# Design review: an antibody Fv against a bacterial YCII-related domain-containing protein

Target sequence: MPKFVTIGYGDQEGYDRTPAAIRNAAHAHDAKLRKDGVLMGVAGKPIQVRNHEAARVETTPGPFMRSPLPVAGFAIIEAADMAEAIAMVSQTPCAVAHGVVEVWPLEQP

Starting Fv, with VH and VL each numbered sequentially: VH: QVQLQQPGAELVKPGASVKLSCKASGYTFTLYSIHWVKQRPGRGLEWIGRISGNSGVTKYNEKFKSKATLTVDKPSSTAYMQLSSLTSEDSAVYYCARLDKFFDSYTNYWGQGTTLTVSS VL: QAVVTQESALTTSPGETVTLTCRSSTGAITDDDEVNWVQEKPDHLFTGLIGGVSYRAPGVPARFSGSLIGDKAALTITGAQTEDEAIYFCALRIDELWVFGGGTKLTVL

Here is the predicted structure of the unmutated complex.
């Protein structure tokens, strides 16, 4: 079964502007996915790591990539194809609450 | 653990302005909004407004719209409230807090408050 | 403007169960509403107890619980202790604005 990595972008301001019925339905959708065994989580604080040519580990707080919305969460889903993966994530909180979900195929090595 | 750190006291003169700070730690600042609340003896709690940690978008209680200005500094995870044209009516304790629901997370975290005294 | 109403004072005894209520002038409080309960002890010591009607904050003693009773939000202290003597505020989110109740002074004798 093909796997997809999802990256949810959103913040509380977008969440708060979303009608309660829509927010609650999205939470119920995520709760069902979680119960079905989907690996998902809320994003913590990122740290950038560099160790160029294995010479010295250096860290910098914060995300490497800039975006208009912060990363709010991650998931790993299984779907037959991209169309099914899109359908699965289209009902998640980031998708419905003025956020964005990126869906990345996880390529096999 | 979530912490909202505020200075304990500020003493200012009437007619001046003051900028109160709220330094957040223990969570991703840009995901959440910071709320500001005024407490005067015998007057209960009044909600002043909120500001997004990510976008700086604000919402104000109409009563405070001309008095308070909310800003954020993302690199330092710090929210600010500037109070202008200070009078004795502005002497109060001012709290920052996280109040809103976000996803599956309900929040209710408060700073220790800053006591503002506007001297006559 | 919306008004949030709480009992002005309640008295209880150690070991007793006491319930504080929070009513909105705008209508019944439901599971879709955002209701926060906060405890104030001397020297402006604020502790968040309950969020989202019934979610107890981490580290808050299990004797504190939030619920709905009829049209009202409720904070119940099961087996009150002398250190629970405090002022208890509820706060409601109404149309993206937050409104605080007047607070309930709880005396434990």
């Amino acid at each position: 079964m093909p796997k997809f990595v999802t990256i949810g972008y959103g913040d509380q301001e977008g969440y708060d502007r979303t009608p309660a019925a829509i927010r609650n339905a999205a939470h119920a959708h995520d709760a069902k996915l979680r119960k079905d065994g989907v690996l998902m989580g809320v994003a913590g604080k990122p740290i950038q790591v560099r160790n160029h040519e294995a010479a010295r580990v250096e860290t910098t707080p914060g995300p490497f990539m800039r975006s208009p919305l912060p990363v709010a969460g991650f998931a790993i889903i299984e779907a037959a194809d991209m169309a099914e993966a899109i359908a699965m994530v289209s009902q998640t909180p980031c998708a419905v609450a003025h956020g964005v979900v990126e869906v990345w195929p996880l390529e096999q090595p | 653990q979530v912490q909202l750190q505020q200075p304990g006291a500020e003493l200012v003169k009437p007619g001046a302005s003051v900028k109160l700070s709220c330094k957040a730690s223990g969570y991703t600042f840009t995901l959440y909004s910071i709320h500001w609340v005024k407490q005067r003896p015998g007057r209960g709690l009044e909600w002043i407004g909120r500001i997004s940690g990510n976008s700086g978008v604000t919402k104000y209680n109409e009563k405070f719209k001309s008095k308070a200005t909310l800003t954020v500094d993302k690199p330092s995870s710090t929210a600010y409230m500037q109070l202008s044209s200070l009078t004795s009516e502005d002497s109060a304790v001012y709290y920052c807090a996280r109040l809103d629901k976000f996803f599956d997370s309900y929040t209710n975290y408060w700073g220790q408050g800053t006591t503002l005294t506007v001297s006559s | 403007q919306a008004v949030v109403t709480q009992e002005s004072a309640l008295t209880t005894s150690p070991g007793e169960t006491v319930t504080l209520t929070c009513r909105s002038s705008t209508g019944a409080i439901t599971d879709d509403d955002e209701v926060n309960w906060v405890q104030e002890k001397p020297d402006h010591l604020f502790t968040g107890l309950i969020g989202g009607v019934s979610y107890r904050a981490p580290g808050v003693p299990a004797r504190f619980s939030g619920s709905l009773i009829g049209d009202k939000a409720a904070l119940t202290i099961t087996g009150a202790q002398t250190e629970d003597e405090a002022i208890y505020f509820c706060a409601l989110r109404i149309d993206e604005l937050w409104v605080f109740g007047g607070g309930t002074k709880l005396t434990v004798l």

Every structure and binding effect described here is a computational prediction, not a measurement.

Round 1. VH Asp100Gly and Lys101Gly together are expected to raise affinity greatly. VH Asp100 lies against target Gln12 and Asp16, so removing its carboxylate plausibly relieves repulsion from Asp16. VH Gly101 keeps the backbone hydrogen bond to target Gln12, and VH Leu99 gains one. The individual effects of these CDR-H3 swaps are unresolved, and both are carried forward.

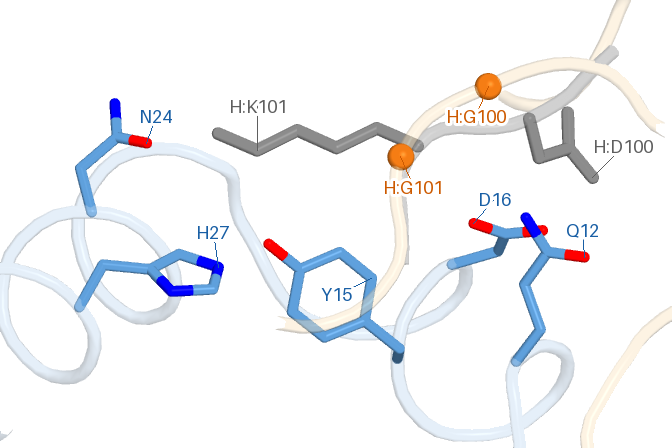
VH Asp100Gly and Lys101Gly near target Gln12 and Asp16, with old side chains gray, new ones orange and target residues blue. In every panel, a dashed line is a polar contact in that particular model; the text goes by what most predictions agree on, which may be fewer bonds.

Round 2. Modelling VH Phe102Trp suggests essentially unchanged binding. The larger ring keeps the packing against target Asp11, Gln12 and Tyr15 and reaches Gly10, with no evident benefit. VH Phe102 stays.

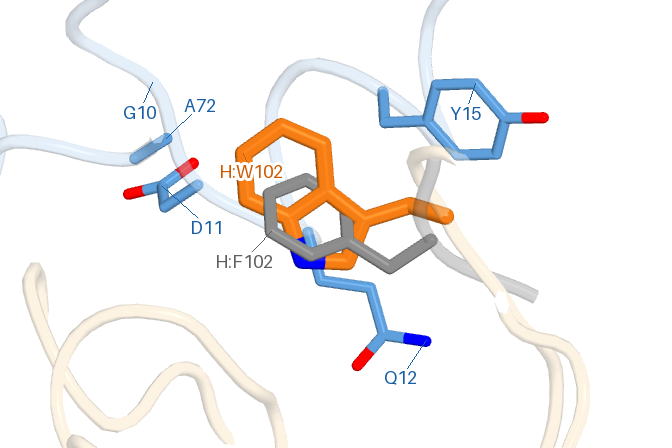
VH Phe102Trp with target Gly10, Asp11, Gln12 and Tyr15.

Round 3. The predicted effect of VH Gly101Arg on binding is favorable. Arginine retains the backbone bond to target Gln12, lies against the helical residues Tyr15 and His27, and hydrogen-bonds to His27. Its reach and polar tip probably account for the gain, although a salt bridge also appears between VH Arg50 and target Asp16. The swap joins the best design so far.

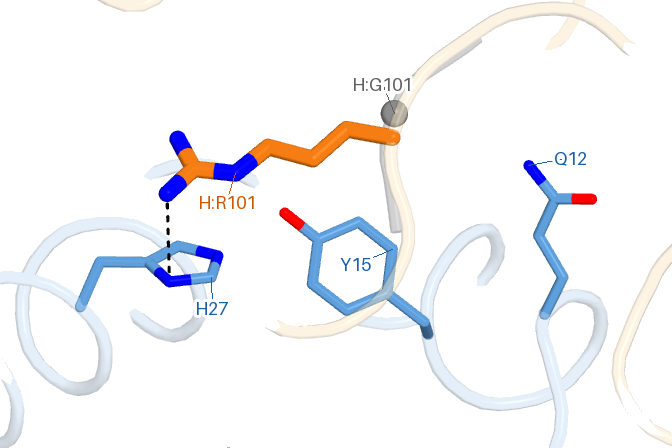
VH Gly101Arg with target Gln12, Tyr15 and His27.

Round 4. VH Thr28Tyr is expected to leave affinity about where it is. This CDR-H1 threonine only grazes target Gly44, Lys45 and Pro46, whereas tyrosine rests against them and Pro70. The salt bridge from VH Arg50 to target Asp16 disappears, perhaps offsetting the added packing. The swap is not kept.

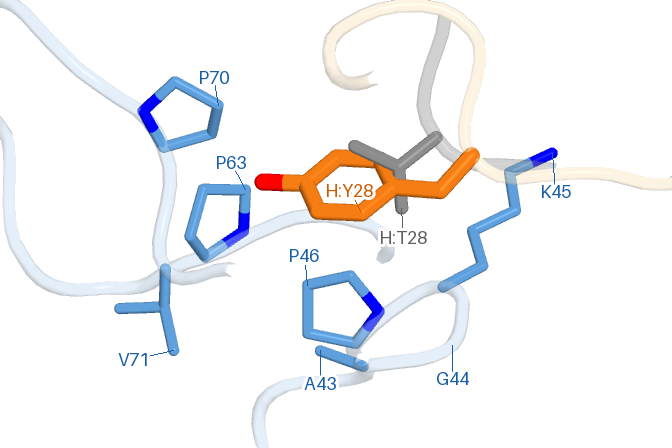
VH Thr28Tyr beside target Gly44, Lys45, Pro46 and Pro70.

Round 5. Modelling VH Phe102Trp again, now alongside VH Arg101, suggests little change in binding. Both rings cover target Gly10, Asp11, Gln12, Tyr15 and Ala72, so either aromatic appears to suit this surface. The best design so far keeps phenylalanine.

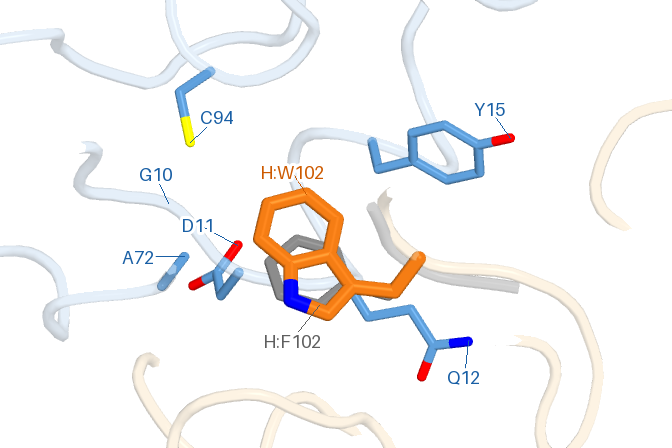
VH Phe102Trp with target Gly10, Asp11, Gln12, Tyr15 and Ala72.

Round 6. The predicted effect of VH Tyr27Arg with Leu31Phe is strongly detrimental. VH Arg27 gains a hydrogen bond to the backbone of target Ala43, where tyrosine only brushed Lys45. VH Phe31 preserves leucine's backbone bond to target Gln12 and its packing on Pro70 and Ala72. These contacts do not explain the loss, and neither swap is kept.

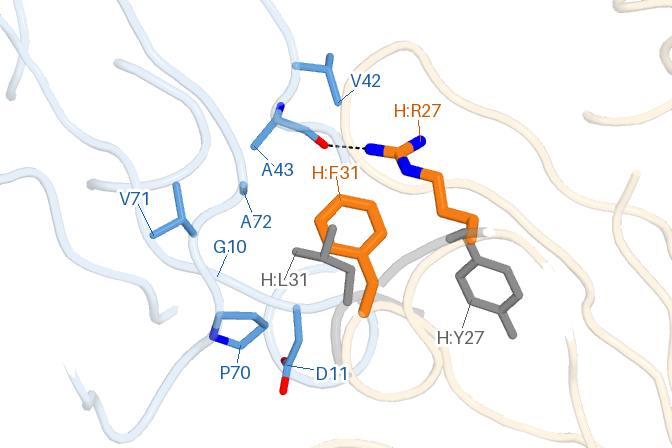
VH Tyr27Arg and Leu31Phe near target Ala43, Pro70 and Ala72.

Round 7. VH Arg101Gly with Asp104Asn is expected to lower affinity. Glycine gives up the contacts with target Tyr15 and His27. Neutral asparagine ends a like-charge approach to target Asp30 but forfeits the salt bridge to Arg34. Undoing round 3 could explain the decline by itself, so the value of that bridge remains uncertain. Both swaps are dropped.

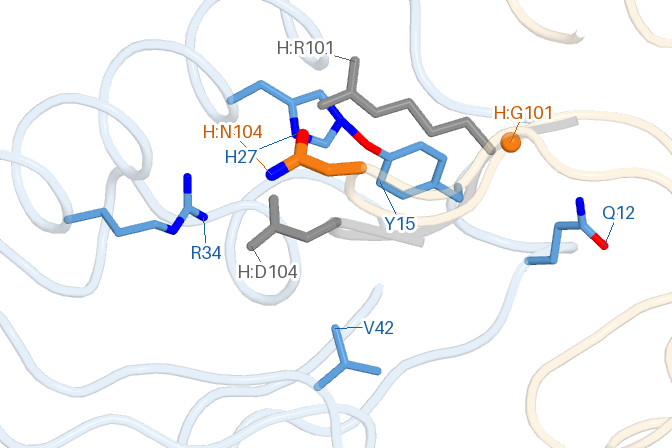
VH Arg101Gly and Asp104Asn with target Tyr15, His27 and Arg34.

Round 8. Modelling VH Phe102Trp with Phe103Leu suggests better binding. VH Trp102 covers target Gly10, Asp11, Gln12 and Tyr15. VH Leu103 leaves phenylalanine's contacts with target Gly73, Pro93 and Cys94 and settles on the strand residues Val42 and Ala72. Tryptophan alone was neutral in round 5, which points to leucine or to the pairing: a smaller neighbor may accommodate the larger ring. Both are carried forward.

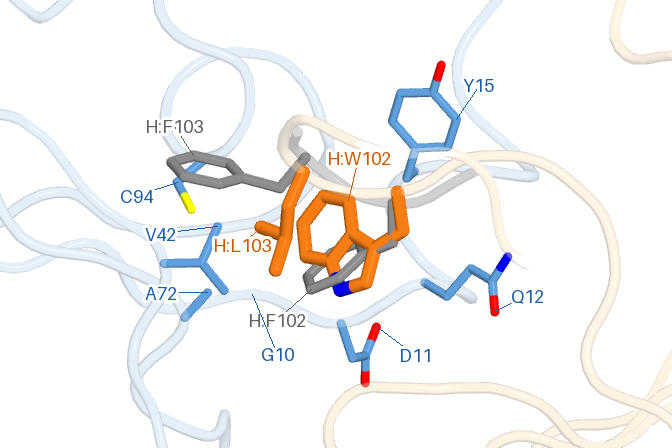
VH Phe102Trp and Phe103Leu with target Tyr15, Val42, Ala72 and Cys94.

Round 9. The predicted effect of VH Leu31Asn with Arg101Thr is severely detrimental. The model cannot place this Fv reliably, so its new contacts are unknown. The pair removes the leucine that sits on target Pro70 and Ala72 and the arginine that reaches Tyr15 and His27. Either loss might matter, and both swaps are discarded.

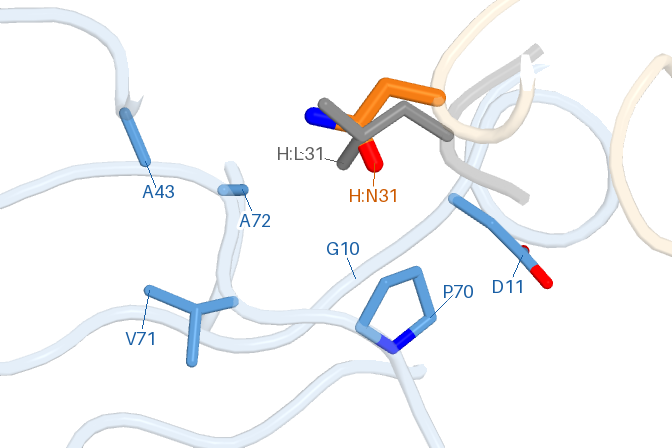
VH Leu31Asn with target Pro70, Val71 and Ala72.

Round 10. VH Trp102Leu is expected to weaken binding. Leucine holds on to target Asp11 but loses the packing against Gly10, Gln12 and Tyr15. With phenylalanine and tryptophan comparable earlier, this suggests a need for a broad aromatic face that hydrophobicity alone cannot meet. VH Trp102 stays.

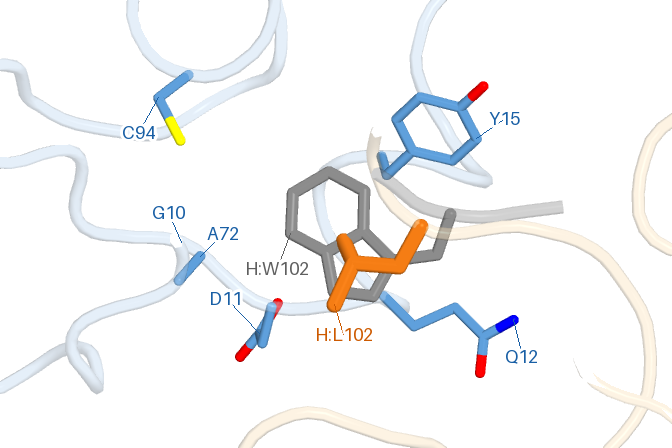
VH Trp102Leu with target Gly10, Asp11, Gln12 and Tyr15.

Round 11. Modelling VH Leu99Phe with Leu103Ala suggests much poorer binding. VH Phe99 keeps the backbone bond to target Gln12, while VH Ala103 touches Pro93 in place of Val42 and Ala72. A methyl group may be too small for that hydrophobic patch, though the added bulk at VH 99 could also contribute. Neither swap is adopted.

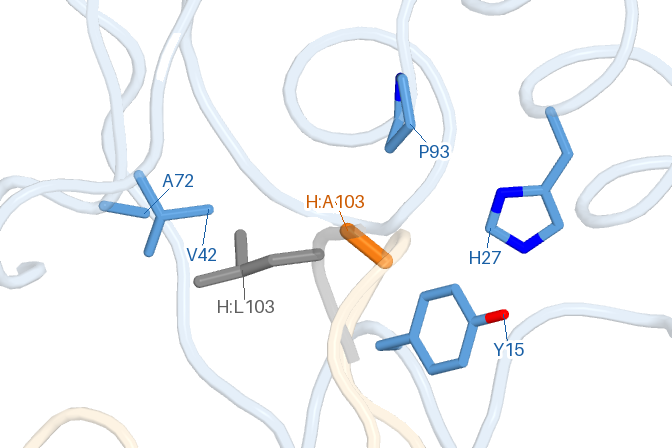
VH Leu103Ala with target Val42, Ala72 and Pro93.

Round 12. The predicted effect of VH Leu31Tyr with Asn54His is markedly unfavorable. VH Tyr31 trades target Ala72 for Val71, hydrogen-bonding to its backbone. In CDR-H2, VH His54 keeps the bond to the target Pro68 backbone and lies along that loop, but loses asparagine's hydrogen bond and packing with Asp11. VH Ser52 picks up a bond to target Asp11, yet the new contacts apparently fail to compensate. The pair is dropped.

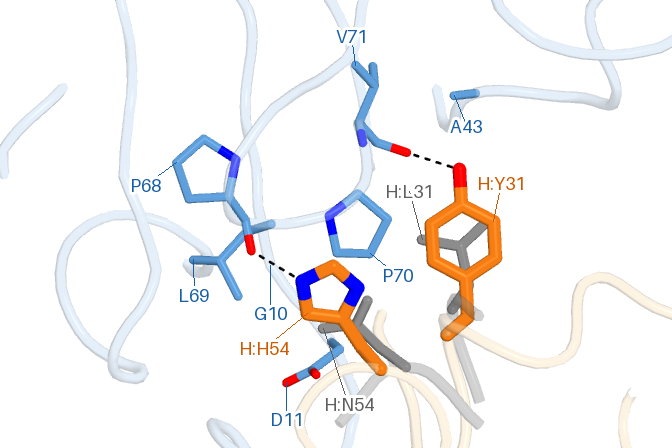
VH Leu31Tyr and Asn54His with target Asp11, Pro68, Pro70 and Val71.

Round 13. VH Leu31Tyr with Ser55Arg is expected to lower affinity sharply. VH Tyr31 again bonds to the target Val71 backbone, this time retaining Ala72. VH Arg55 bonds to the target Pro68 backbone, where serine only skimmed Glu13. VH Asn54 loses its hold on target Asp11, a possible cause shared with round 12, as is the tyrosine itself. Neither swap is kept.

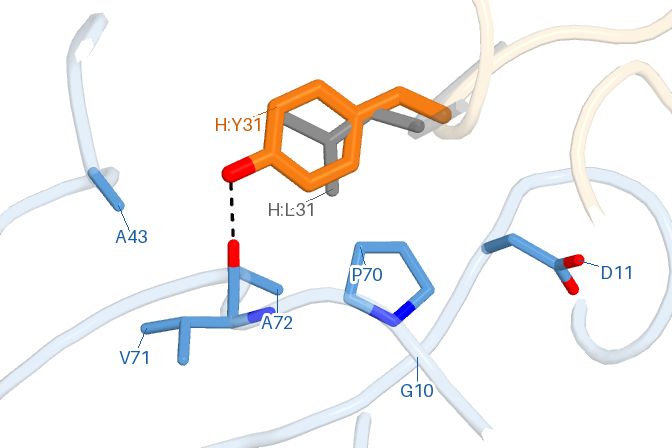
VH Leu31Tyr with target Pro70, Val71 and Ala72.

Round 14. Modelling VH Ser55Arg with Trp102Ile suggests far weaker binding. VH Arg55 now forms a salt bridge with target Glu13 but approaches the like charge of Arg17. VH Ile102 loses target Gly10 and Tyr15, echoing round 10. VH Asn54 again releases target Asp11, and VH Arg101 loses its backbone bond to Gln12. Both swaps may contribute, and both are set aside.

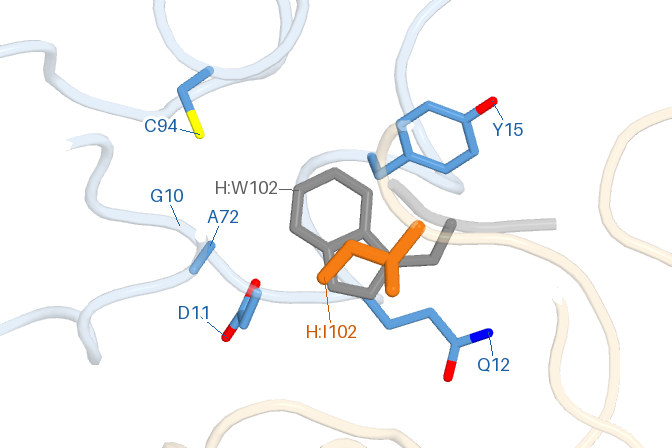
VH Trp102Ile with target Gly10, Asp11, Gln12 and Tyr15.

Round 15. The predicted effect of VH Arg101Lys with Leu103Phe is strongly detrimental. Lysine preserves the charge and the packing on target Tyr15 and His27, but not the hydrogen bond to His27. VH Phe103 adds target Pro93, Cys94 and a backbone bond to His27, yet this aromatic pairing was already less favored than VH Trp102 with Leu103. The size of the drop hints that arginine's guanidinium matters too. The pair is not kept.

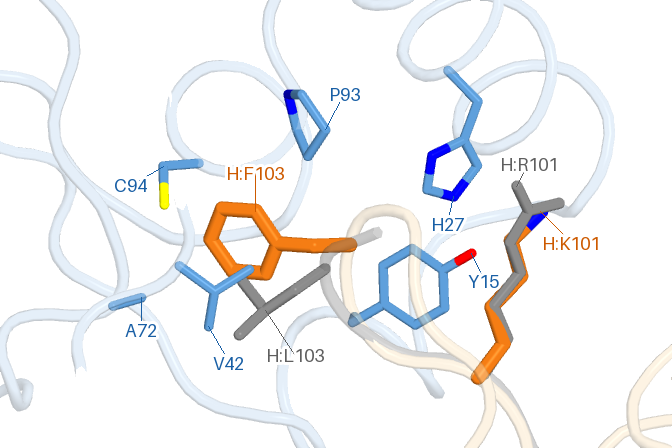
VH Arg101Lys and Leu103Phe with target Tyr15, His27, Val42 and Pro93.

Round 16. VH Leu31Pro with Arg50Ser is expected to reduce affinity. Proline keeps the backbone bond to target Gln12 and the packing on Pro70 but loses Ala72. VH Arg50 is only lightly in touch with target Glu13 and Asp16, and serine makes no lasting contact. VL Arg93 also loses its salt bridge to target Asp16. Lost packing or lost charge pairing could be responsible, and neither swap is retained.

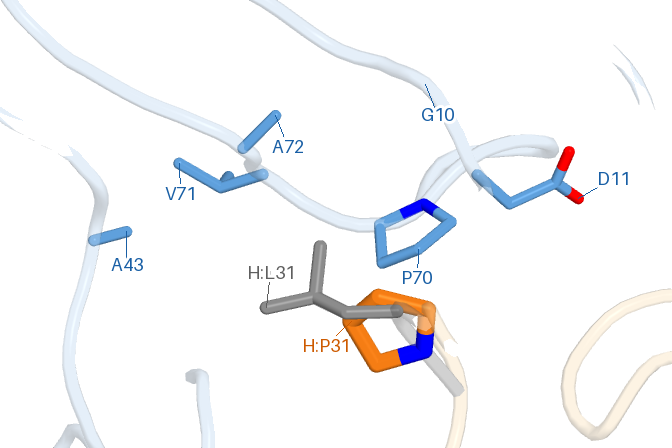
VH Leu31Pro with target Pro70, Val71 and Ala72.

The best design overall comes from round 8 and differs from the start by VH Asp100Gly, Lys101Arg, Phe102Trp and Phe103Leu. It has a confidently modelled interface and is predicted to bind far better than the starting Fv.

Final sequence: VH: QVQLQQPGAELVKPGASVKLSCKASGYTFTLYSIHWVKQRPGRGLEWIGRISGNSGVTKYNEKFKSKATLTVDKPSSTAYMQLSSLTSEDSAVYYCARLGRWLDSYTNYWGQGTTLTVSS VL: QAVVTQESALTTSPGETVTLTCRSSTGAITDDDEVNWVQEKPDHLFTGLIGGVSYRAPGVPARFSGSLIGDKAALTITGAQTEDEAIYFCALRIDELWVFGGGTKLTVL

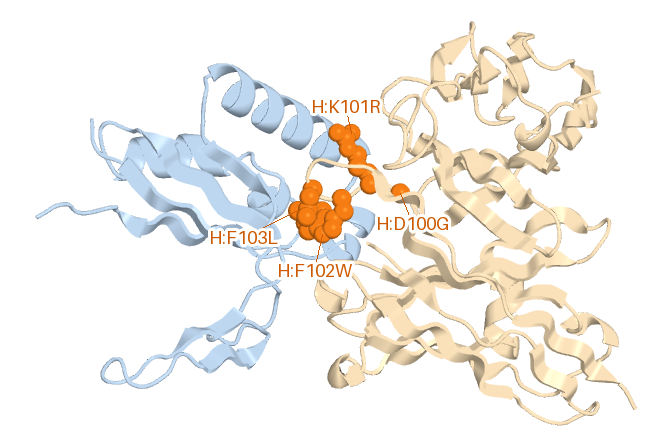
The whole final complex, with the target pale blue, the Fv pale orange and side chains that differ from the start as orange spheres.

The predictions favor a CDR-H3 with glycine rather than an acid at VH 100 near target Asp16, arginine at VH 101 reaching Tyr15 and His27, an aromatic at VH 102 across Gly10 to Gln12 and Tyr15, and a medium hydrophobe at VH 103 on Val42 and Ala72. Tryptophan followed by leucine is the best pairing tried. Target Gln12 is held by backbone hydrogen bonds from VH Leu31, Ser33, Leu99 and Arg101.

They also favor keeping VH Leu31 on target Pro70 and Ala72, and VH Asn54 on Asp11. Every variant replacing either fares worse, although each carries a second swap. Salt bridges join VH Asp104 to target Arg34, VL Glu34 to Arg23 and VL Arg93 to Asp16, but none is tested in isolation.

The models argue against aliphatic residues at VH 102 and, on evidence from paired swaps only, against alanine at VH 103, aromatics at VH 31 and arginine at VH 55. Extra contact at the edge, as with VH Tyr28, brings no predicted gain.